# Substitutions in a nanobody designed against YgiN

The target is the quinol monooxygenase YgiN from Lentisphaerota.

Target sequence: MVHVIARMEIKKGQMEKMLGILTRLVPVVRAEAGCIRYEVCQDANIGIGTPANPQALTIVEAWESPEHLAAHLAAPHMATFRDEVGPLRESSSVTVLNPKI

Starting nanobody, numbered sequentially along the chain: DVQLVESGGGLVQAGGSLRLSCAASGFTLRDFLMYWGRQAPGKGREWVSGIAGSIDATAYAKSVKGRFTISRDNAKNTLYLQMNNLKPEDTALYYCARGPIFDDGKMYWGQGTQVTVSS

A model of the two together, with the target as the first chain:
Amino acid sequence: MVHVIARMEIKKGQMEKMLGILTRLVPVVRAEAGCIRYEVCQDANIGIGTPANPQALTIVEAWESPEHLAAHLAAPHMATFRDEVGPLRESSSVTVLNPKI
Amino acid sequence: DVQLVESGGGLVQAGGSLRLSCAASGFTLRDFLMYWGRQAPGKGREWVSGIAGSIDATAYAKSVKGRFTISRDNAKNTLYLQMNNLKPEDTALYYCARGPIFDDGKMYWGQGTQVTVSS
Repeated sequence: MVHVIARMEIKKGQMEKMLGILTRLVPVVRAEAGCIRYEVCQDANIGIGTPANPQALTIVEAWESPEHLAAHLAAPHMATFRDEVGPLRESSSVTVLNPKI
Repeated sequence: DVQLVESGGGLVQAGGSLRLSCAASGFTLRDFLMYWGRQAPGKGREWVSGIAGSIDATAYAKSVKGRFTISRDNAKNTLYLQMNNLKPEDTALYYCARGPIFDDGKMYWGQGTQVTVSS
């Protein structure tokens, strides 16, 4: 099992369009082989932890294996997603994690 | 400088085969997500195949699965697309693309190579 934290900052005025794209993407990704979790999250503005950024989205993912994650990344629908959202984002980062404990 | 140079396009009869090549420079190809996309006249970009990870995991669009094979030769820093049983609807400008690495965030693509499939 591998975990993924995919964090992005959305350009001012582009959040509605970004969420529309993600709403269509999420069911497709969740149907992929080995997808355990694929959840689009916004920072919780509750005064706990790092201050919330309203322009940030985080996709919290889990995959059965690194091979399942690699196949997901190779999928044409992921290329489509990256192409469509590139103009909408200020920045992005992806962290891939092994369970340690 | 990141560069991607496609070759191997041309005119081919329906049912025929072509092998496209994409020579990469300015980066190590095996470290990246790599894709083949195509664009027919008057249509949006369509992504047809990708390859990722140290095991070369592959995926294909439904329209090309079973007919196209993506591969790469890491020693030559070159990506390939083997296209078999070509159909007139496969006529398009074909280009390879490098998916983002975590810090970069950018997709890079070449100028493309034309594939024309005649009846």

All structures and outcomes described here are computed predictions, and none comes from a measurement of binding.

## 1. G50D

G50D, in CDR2, is predicted to weaken binding greatly relative to the starting design, which remains the baseline. Binder G50 forms a backbone-to-backbone hydrogen bond with target A74, whereas the mutant cannot be placed reliably on the target. Such a close approach of main chains probably leaves little room for a side chain.

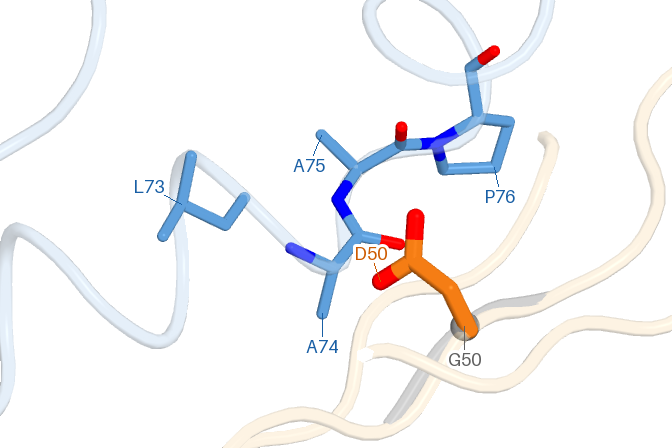
G50D overlaid on the baseline pose near target L73 to P76, with the old side chain gray, the new one orange and the target blue. Throughout, dashed lines are the polar contacts of just the one model drawn; the text counts only contacts that most of the models share.

## 2. F102Y and M107L

Together, the CDR3 substitutions F102Y and M107L sharply weaken predicted binding and are dropped. In the baseline, F102 rests against target V94 and M107 against target R82. One change adds a hydroxyl and the other replaces a flexible chain with a branched one, but the mutant yields no dependable structure and does not separate their effects.

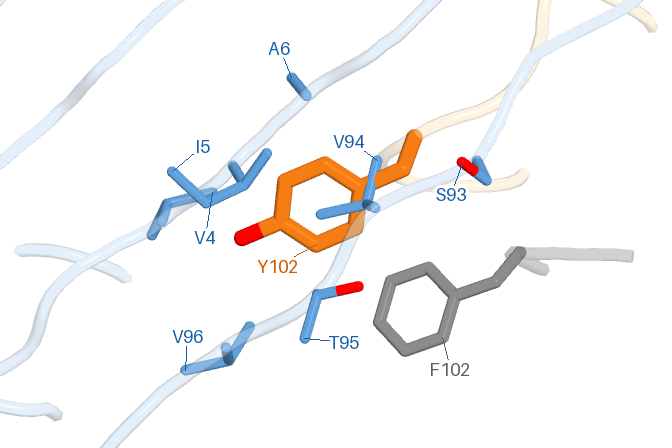
F102Y overlaid on the baseline pose near target V4 to A6 and S93 to V96.

## 3. A52V and F102Y

Pairing A52V in CDR2 with F102Y is also predicted to weaken binding severely, and neither is kept. Binder A52 lies against target A70 and A74, a helical surface where valine may be too bulky. The binding mode becomes uncertain, and the second substitution prevents a firm attribution.

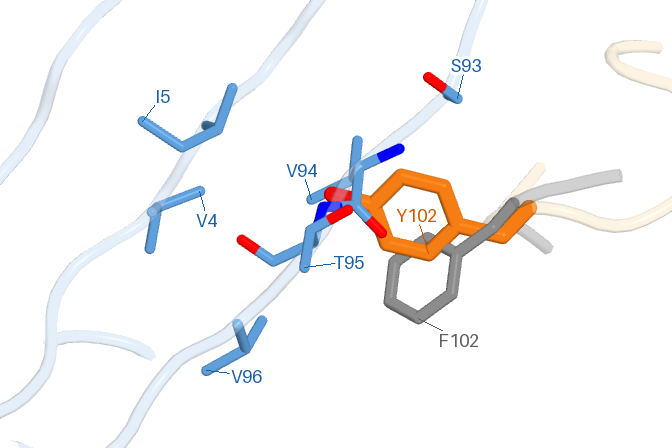
F102Y overlaid on the baseline pose near target V4, I5 and S93 to V96.

## 4. A52T and I55V

With A52T and I55V in CDR2, predicted binding is much weaker, so the baseline stands. Their parent residues contact the target helix, A52 at A70 and A74 and I55 at E67, but the mutant has no well-defined position. Threonine, like valine, branches close to the backbone, so crowding at position 52 would fit both this mutant and the previous one. A cost from shortening I55 is also possible.

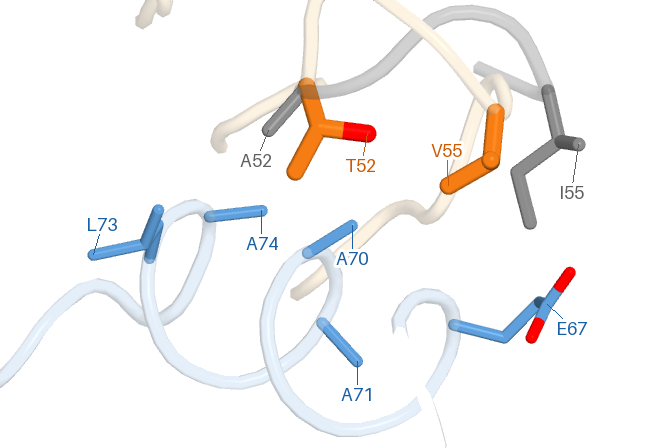
A52T and I55V overlaid on the baseline pose near target E67, A70 and A74.

## 5. A57L

The single CDR2 substitution A57L is predicted to weaken binding greatly and is discarded. Binder A57 sits against target A70, and with leucine no reliable complex emerges. Facing methyl groups allow a close approach to the helix, which the larger side chain probably obstructs.

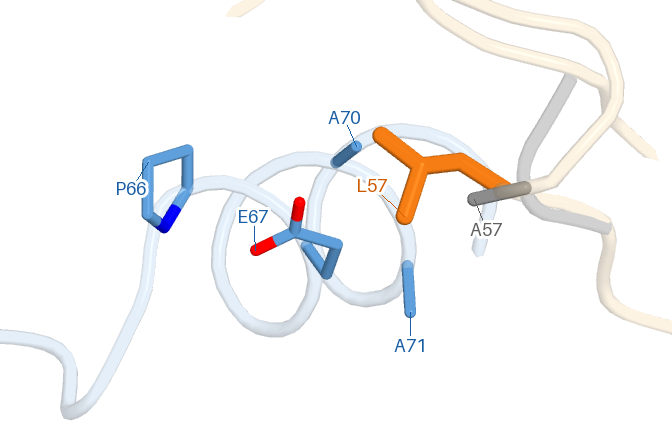
A57L overlaid on the baseline pose near target P66, E67, A70 and A71.

## 6. L33I and D104F

L33I in CDR1 and D104F in CDR3 are together predicted to strengthen binding, and both enter the baseline. L33 contacts target L73 and R82, while I33 retains only L73. D104 has no steady partner, and F104 merely grazes target S92. Binder A52 also loses its contact with target A70. Phenylalanine offers a nonpolar surface in place of a charge, but these contacts do not explain the gain.

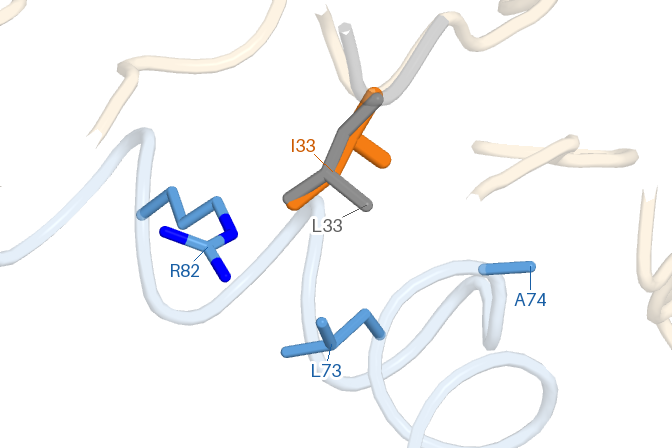
L33I beside target L73, A74 and R82.

## 7. F102S and G105A

Predicted binding weakens sharply when CDR3 carries F102S and G105A, and the pair is rejected. Baseline F102 packs against target V94, and G105 lies just within reach of target R89. The mutant cannot be positioned with confidence. Serine removes a large hydrophobic surface, and alanine restricts the backbone shapes open to glycine, so either could unsettle the loop.

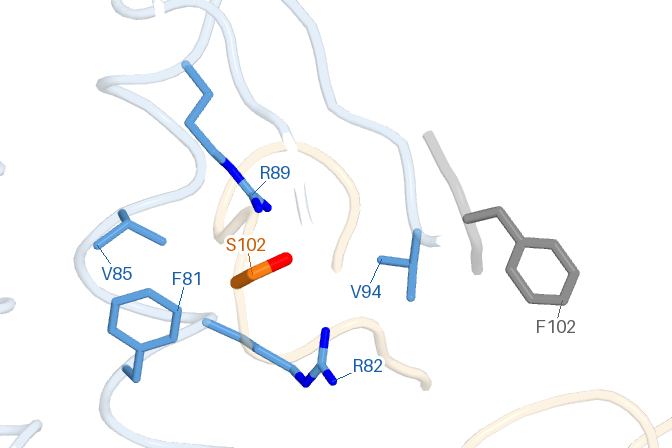
F102S overlaid on the baseline pose near target F81, R82, V85, R89 and V94.

## 8. I33L

The reversion I33L is predicted to weaken binding, so the baseline keeps I33. Both isomers contact target L73. Because F104 is unchanged, this mutant isolates a benefit of isoleucine in this background. Its branching may fit the local packing better, although the contacts do not distinguish the two.

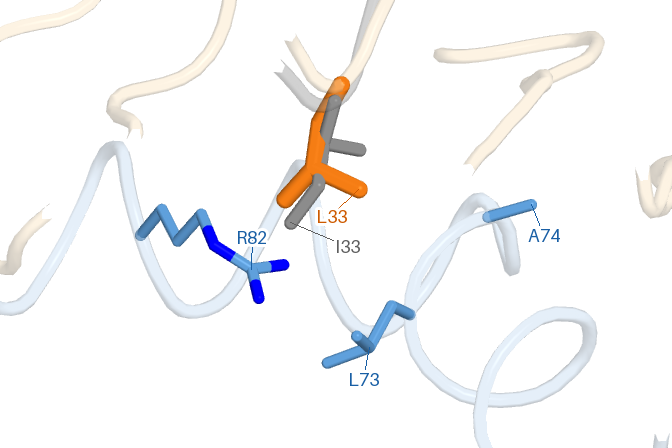
I33L beside target L73, A74 and R82.

## 9. F102Y

On its own, F102Y leaves predicted binding about the same and is not adopted. Phenylalanine packs against target V94, which tyrosine only brushes. This tolerance points toward M107L and A52V as the damaging changes in mutants 2 and 3, although those have an earlier baseline.

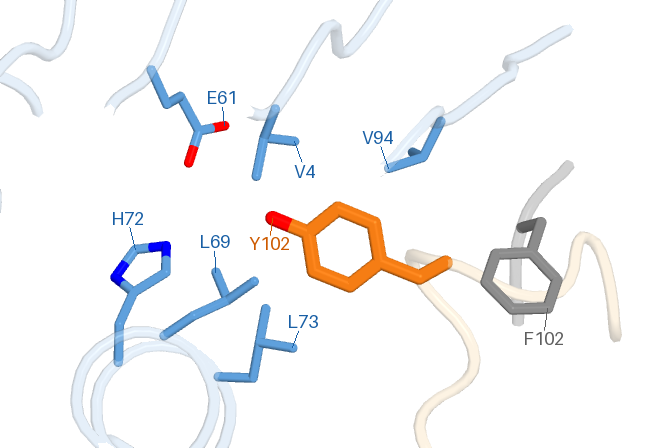
F102Y beside target V4, E61, L69, H72, L73 and V94.

## 10. P100D

P100D, in CDR3, is predicted to strengthen binding and is carried forward. P100 packs against target R82, whereas D100 hydrogen-bonds to it through the binder backbone. Binder D103 gains a hydrogen bond and packing with target S92, and framework R45 adds packing against target D83. An acid near arginine might suggest charge pairing, but the new bond uses the main chain. Removing the proline ring may instead let the loop settle more favorably.

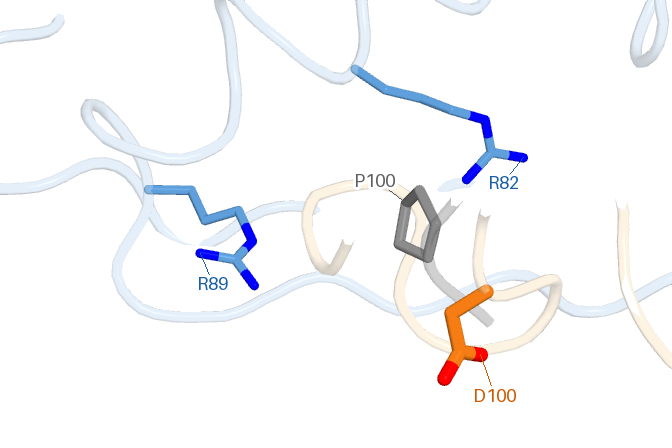
P100D beside target R82 and R89.

## 11. I55Y

The CDR2 substitution I55Y makes little difference to predicted binding, and I55 stays. Either side chain rests against target E67. Acceptance of a large ring suggests that position 55 has more free space than nearby position 57.

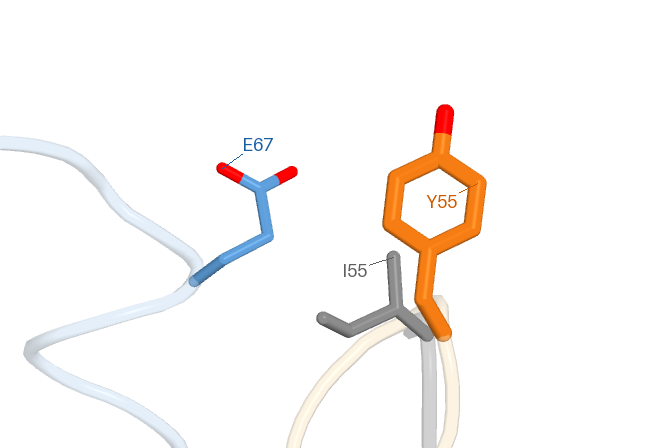
I55Y beside target E67.

## 12. F102Y

Repeated on the baseline containing D100, F102Y is predicted neither to strengthen nor to weaken binding appreciably, and F102 is retained. Here F102 shares a main-chain hydrogen bond with target V94, while Y102 makes only glancing contact with target S92 and S93. The contacts do not show why losing that bond costs so little.

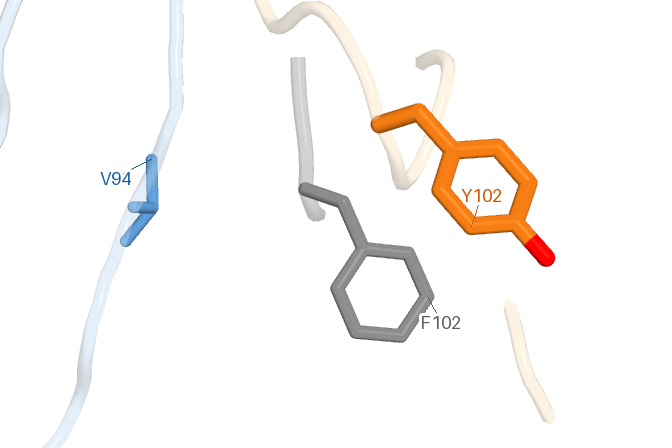
F102Y beside target V94.

## 13. I55L and G99A

Combining I55L in CDR2 with G99A in CDR3 strengthens predicted binding, and this mutant becomes the baseline. L55 keeps the contact with target E67. A99 packs against target R82, which glycine scarcely reaches, and binder M107 gains contact with target D83. In exchange, binder D103 loses packing with target S92, and F104 loses its backbone hydrogen bond to target R82 and its contact with target V85. The added methyl plausibly fills space along the nonpolar part of the arginine, but neither substitution is tested alone.

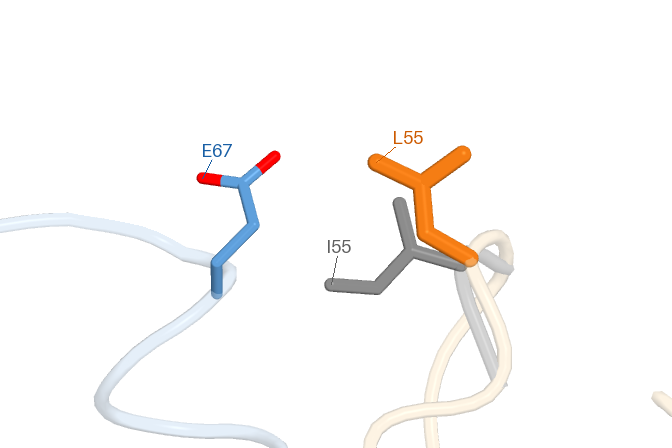
I55L beside target E67.

## 14. G50F and A99H

G50F with A99H is predicted to weaken binding drastically, and neither is retained. The baseline places G50 against the backbone of target A74 and A99 against target R82, but the mutant gives no trustworthy arrangement. Both changes put rings where small residues approach the target closely, so either may clash.

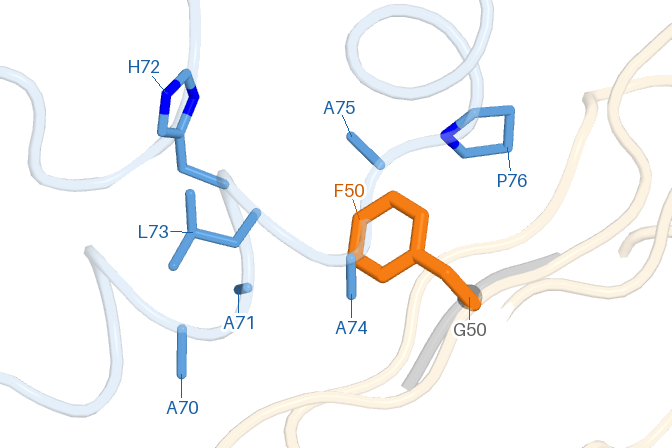
G50F overlaid on the baseline pose near target A70 to P76.

## 15. G50D and D103G

The mutant carrying G50D and the CDR3 substitution D103G has far weaker predicted binding and is set aside. Baseline D103 forms a salt bridge with target R89 and a hydrogen bond with target S92, while G50 bonds to target A74. No reliable placement remains. Glycine cannot supply the salt bridge, but G50D alone is highly damaging in mutant 1, so the cost of D103G is unresolved.

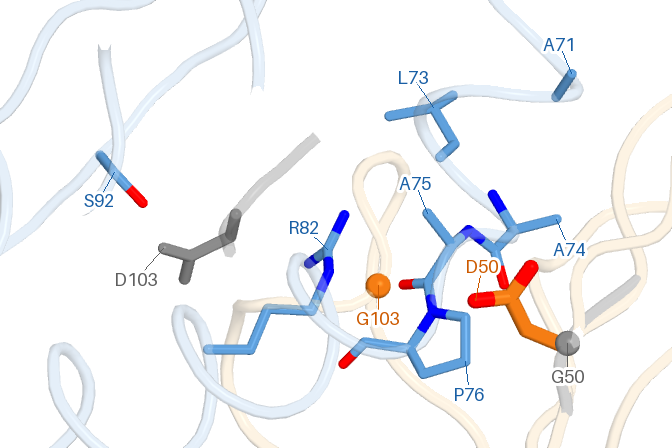
D103G and G50D overlaid on the baseline pose near target L73 to P76, R82 and S92.

## 16. D100S

Predicted binding is essentially unchanged by D100S, and the baseline keeps D100. Serine preserves the backbone hydrogen bond to target R82. Binder D103 trades its salt bridge with target R89 for a backbone hydrogen bond to target R82 and packing against target S92. This supports the inference that P100D helps by removing proline, with no need for a negative charge.

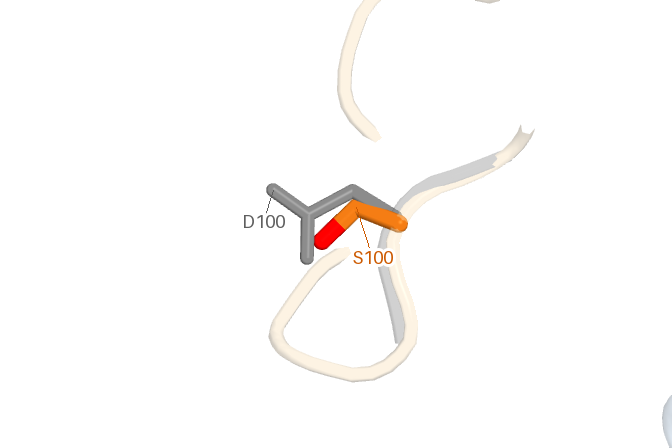
D100S, with no target residue near enough to be drawn.

## 17. G50N and G105E

G50N and G105E together are predicted to weaken binding greatly, so both glycines stay. In the baseline, G50 bonds to target A74 and G105 skims target R82, G86 and R89. The mutant has no settled binding mode, despite adding an acid near the arginines. Crowding at position 50 would fit aspartate, phenylalanine and asparagine alike, while the effect at position 105 is not isolated.

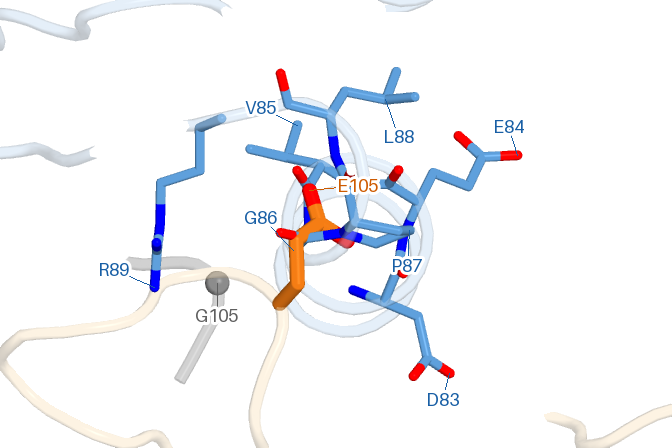
G105E overlaid on the baseline pose near target D83 to R89.

## 18. I33L and D103N

I33L combined with D103N weakens predicted binding and is not carried forward. L33 still contacts target L73, but N103 replaces the salt bridge to target R89 and the hydrogen bond to target S92 with a backbone hydrogen bond to R89. Binder L55 gains contacts with target P66 and A70, and F104 with target R89, while A52 loses target A74. Removing the charge may contribute, although I33L is already unfavorable alone.

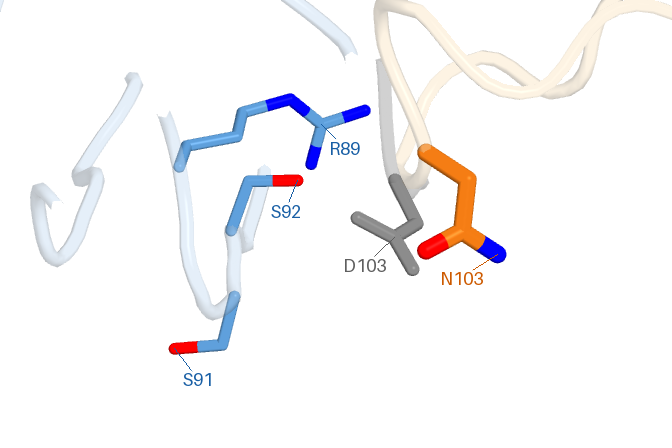
D103N beside target R89, S91 and S92.

## Final design and target preferences

The best design is mutant 13, which carries L33I, I55L, G99A, P100D and D104F. Its interface is modelled with confidence, and it is predicted to bind far more strongly than the starting nanobody.

Final sequence: DVQLVESGGGLVQAGGSLRLSCAASGFTLRDFIMYWGRQAPGKGREWVSGIAGSLDATAYAKSVKGRFTISRDNAKNTLYLQMNNLKPEDTALYYCARADIFDFGKMYWGQGTQVTVSS

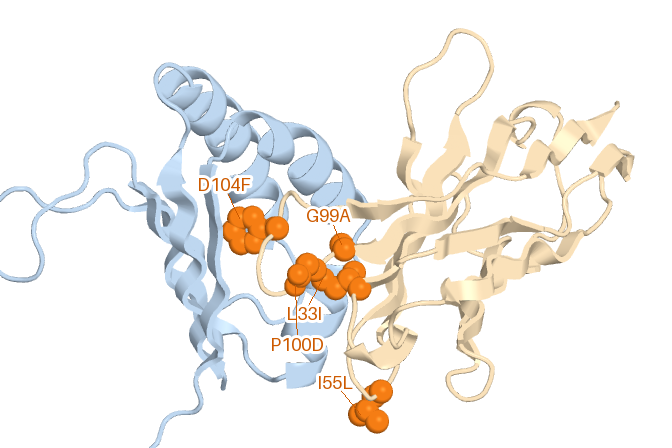
The final complex, with the target pale blue, the binder pale orange and side chains that differ from the start as orange spheres.

The predictions favor small CDR2 residues against the alanine-rich target surface from A70 to A75: glycine at binder position 50 and alanine at 57 and probably 52. Position 55, beside target E67, accepts varied larger side chains, and isoleucine is preferred to leucine at position 33, against target L73.

Binder Y35, R45 and W47 are never varied but supply much of the modelled interface. Y35 hydrogen-bonds to target L73 and R82, R45 pairs with target D83, and W47 covers target P76, A79, T80 and D83.

In CDR3, the favored design surrounds target R82 with A99, M107 and the backbone of position 100, where aspartate and serine serve about equally well. Position 102 accepts phenylalanine or tyrosine beside the target strand, and acidic D103 pairs with target R89. Aromatic F104 lies in a largely hydrophobic site that includes target A6, M8, F81 and V94.

The predictions argue most directly against a side chain at binder position 50, bulk at 57, leucine at 33 and proline at 100. Branched residues at 52, histidine at 99, serine at 102, loss of the acid at 103, replacement of G105 and leucine at 107 also appear unfavorable, but that evidence comes only from paired substitutions.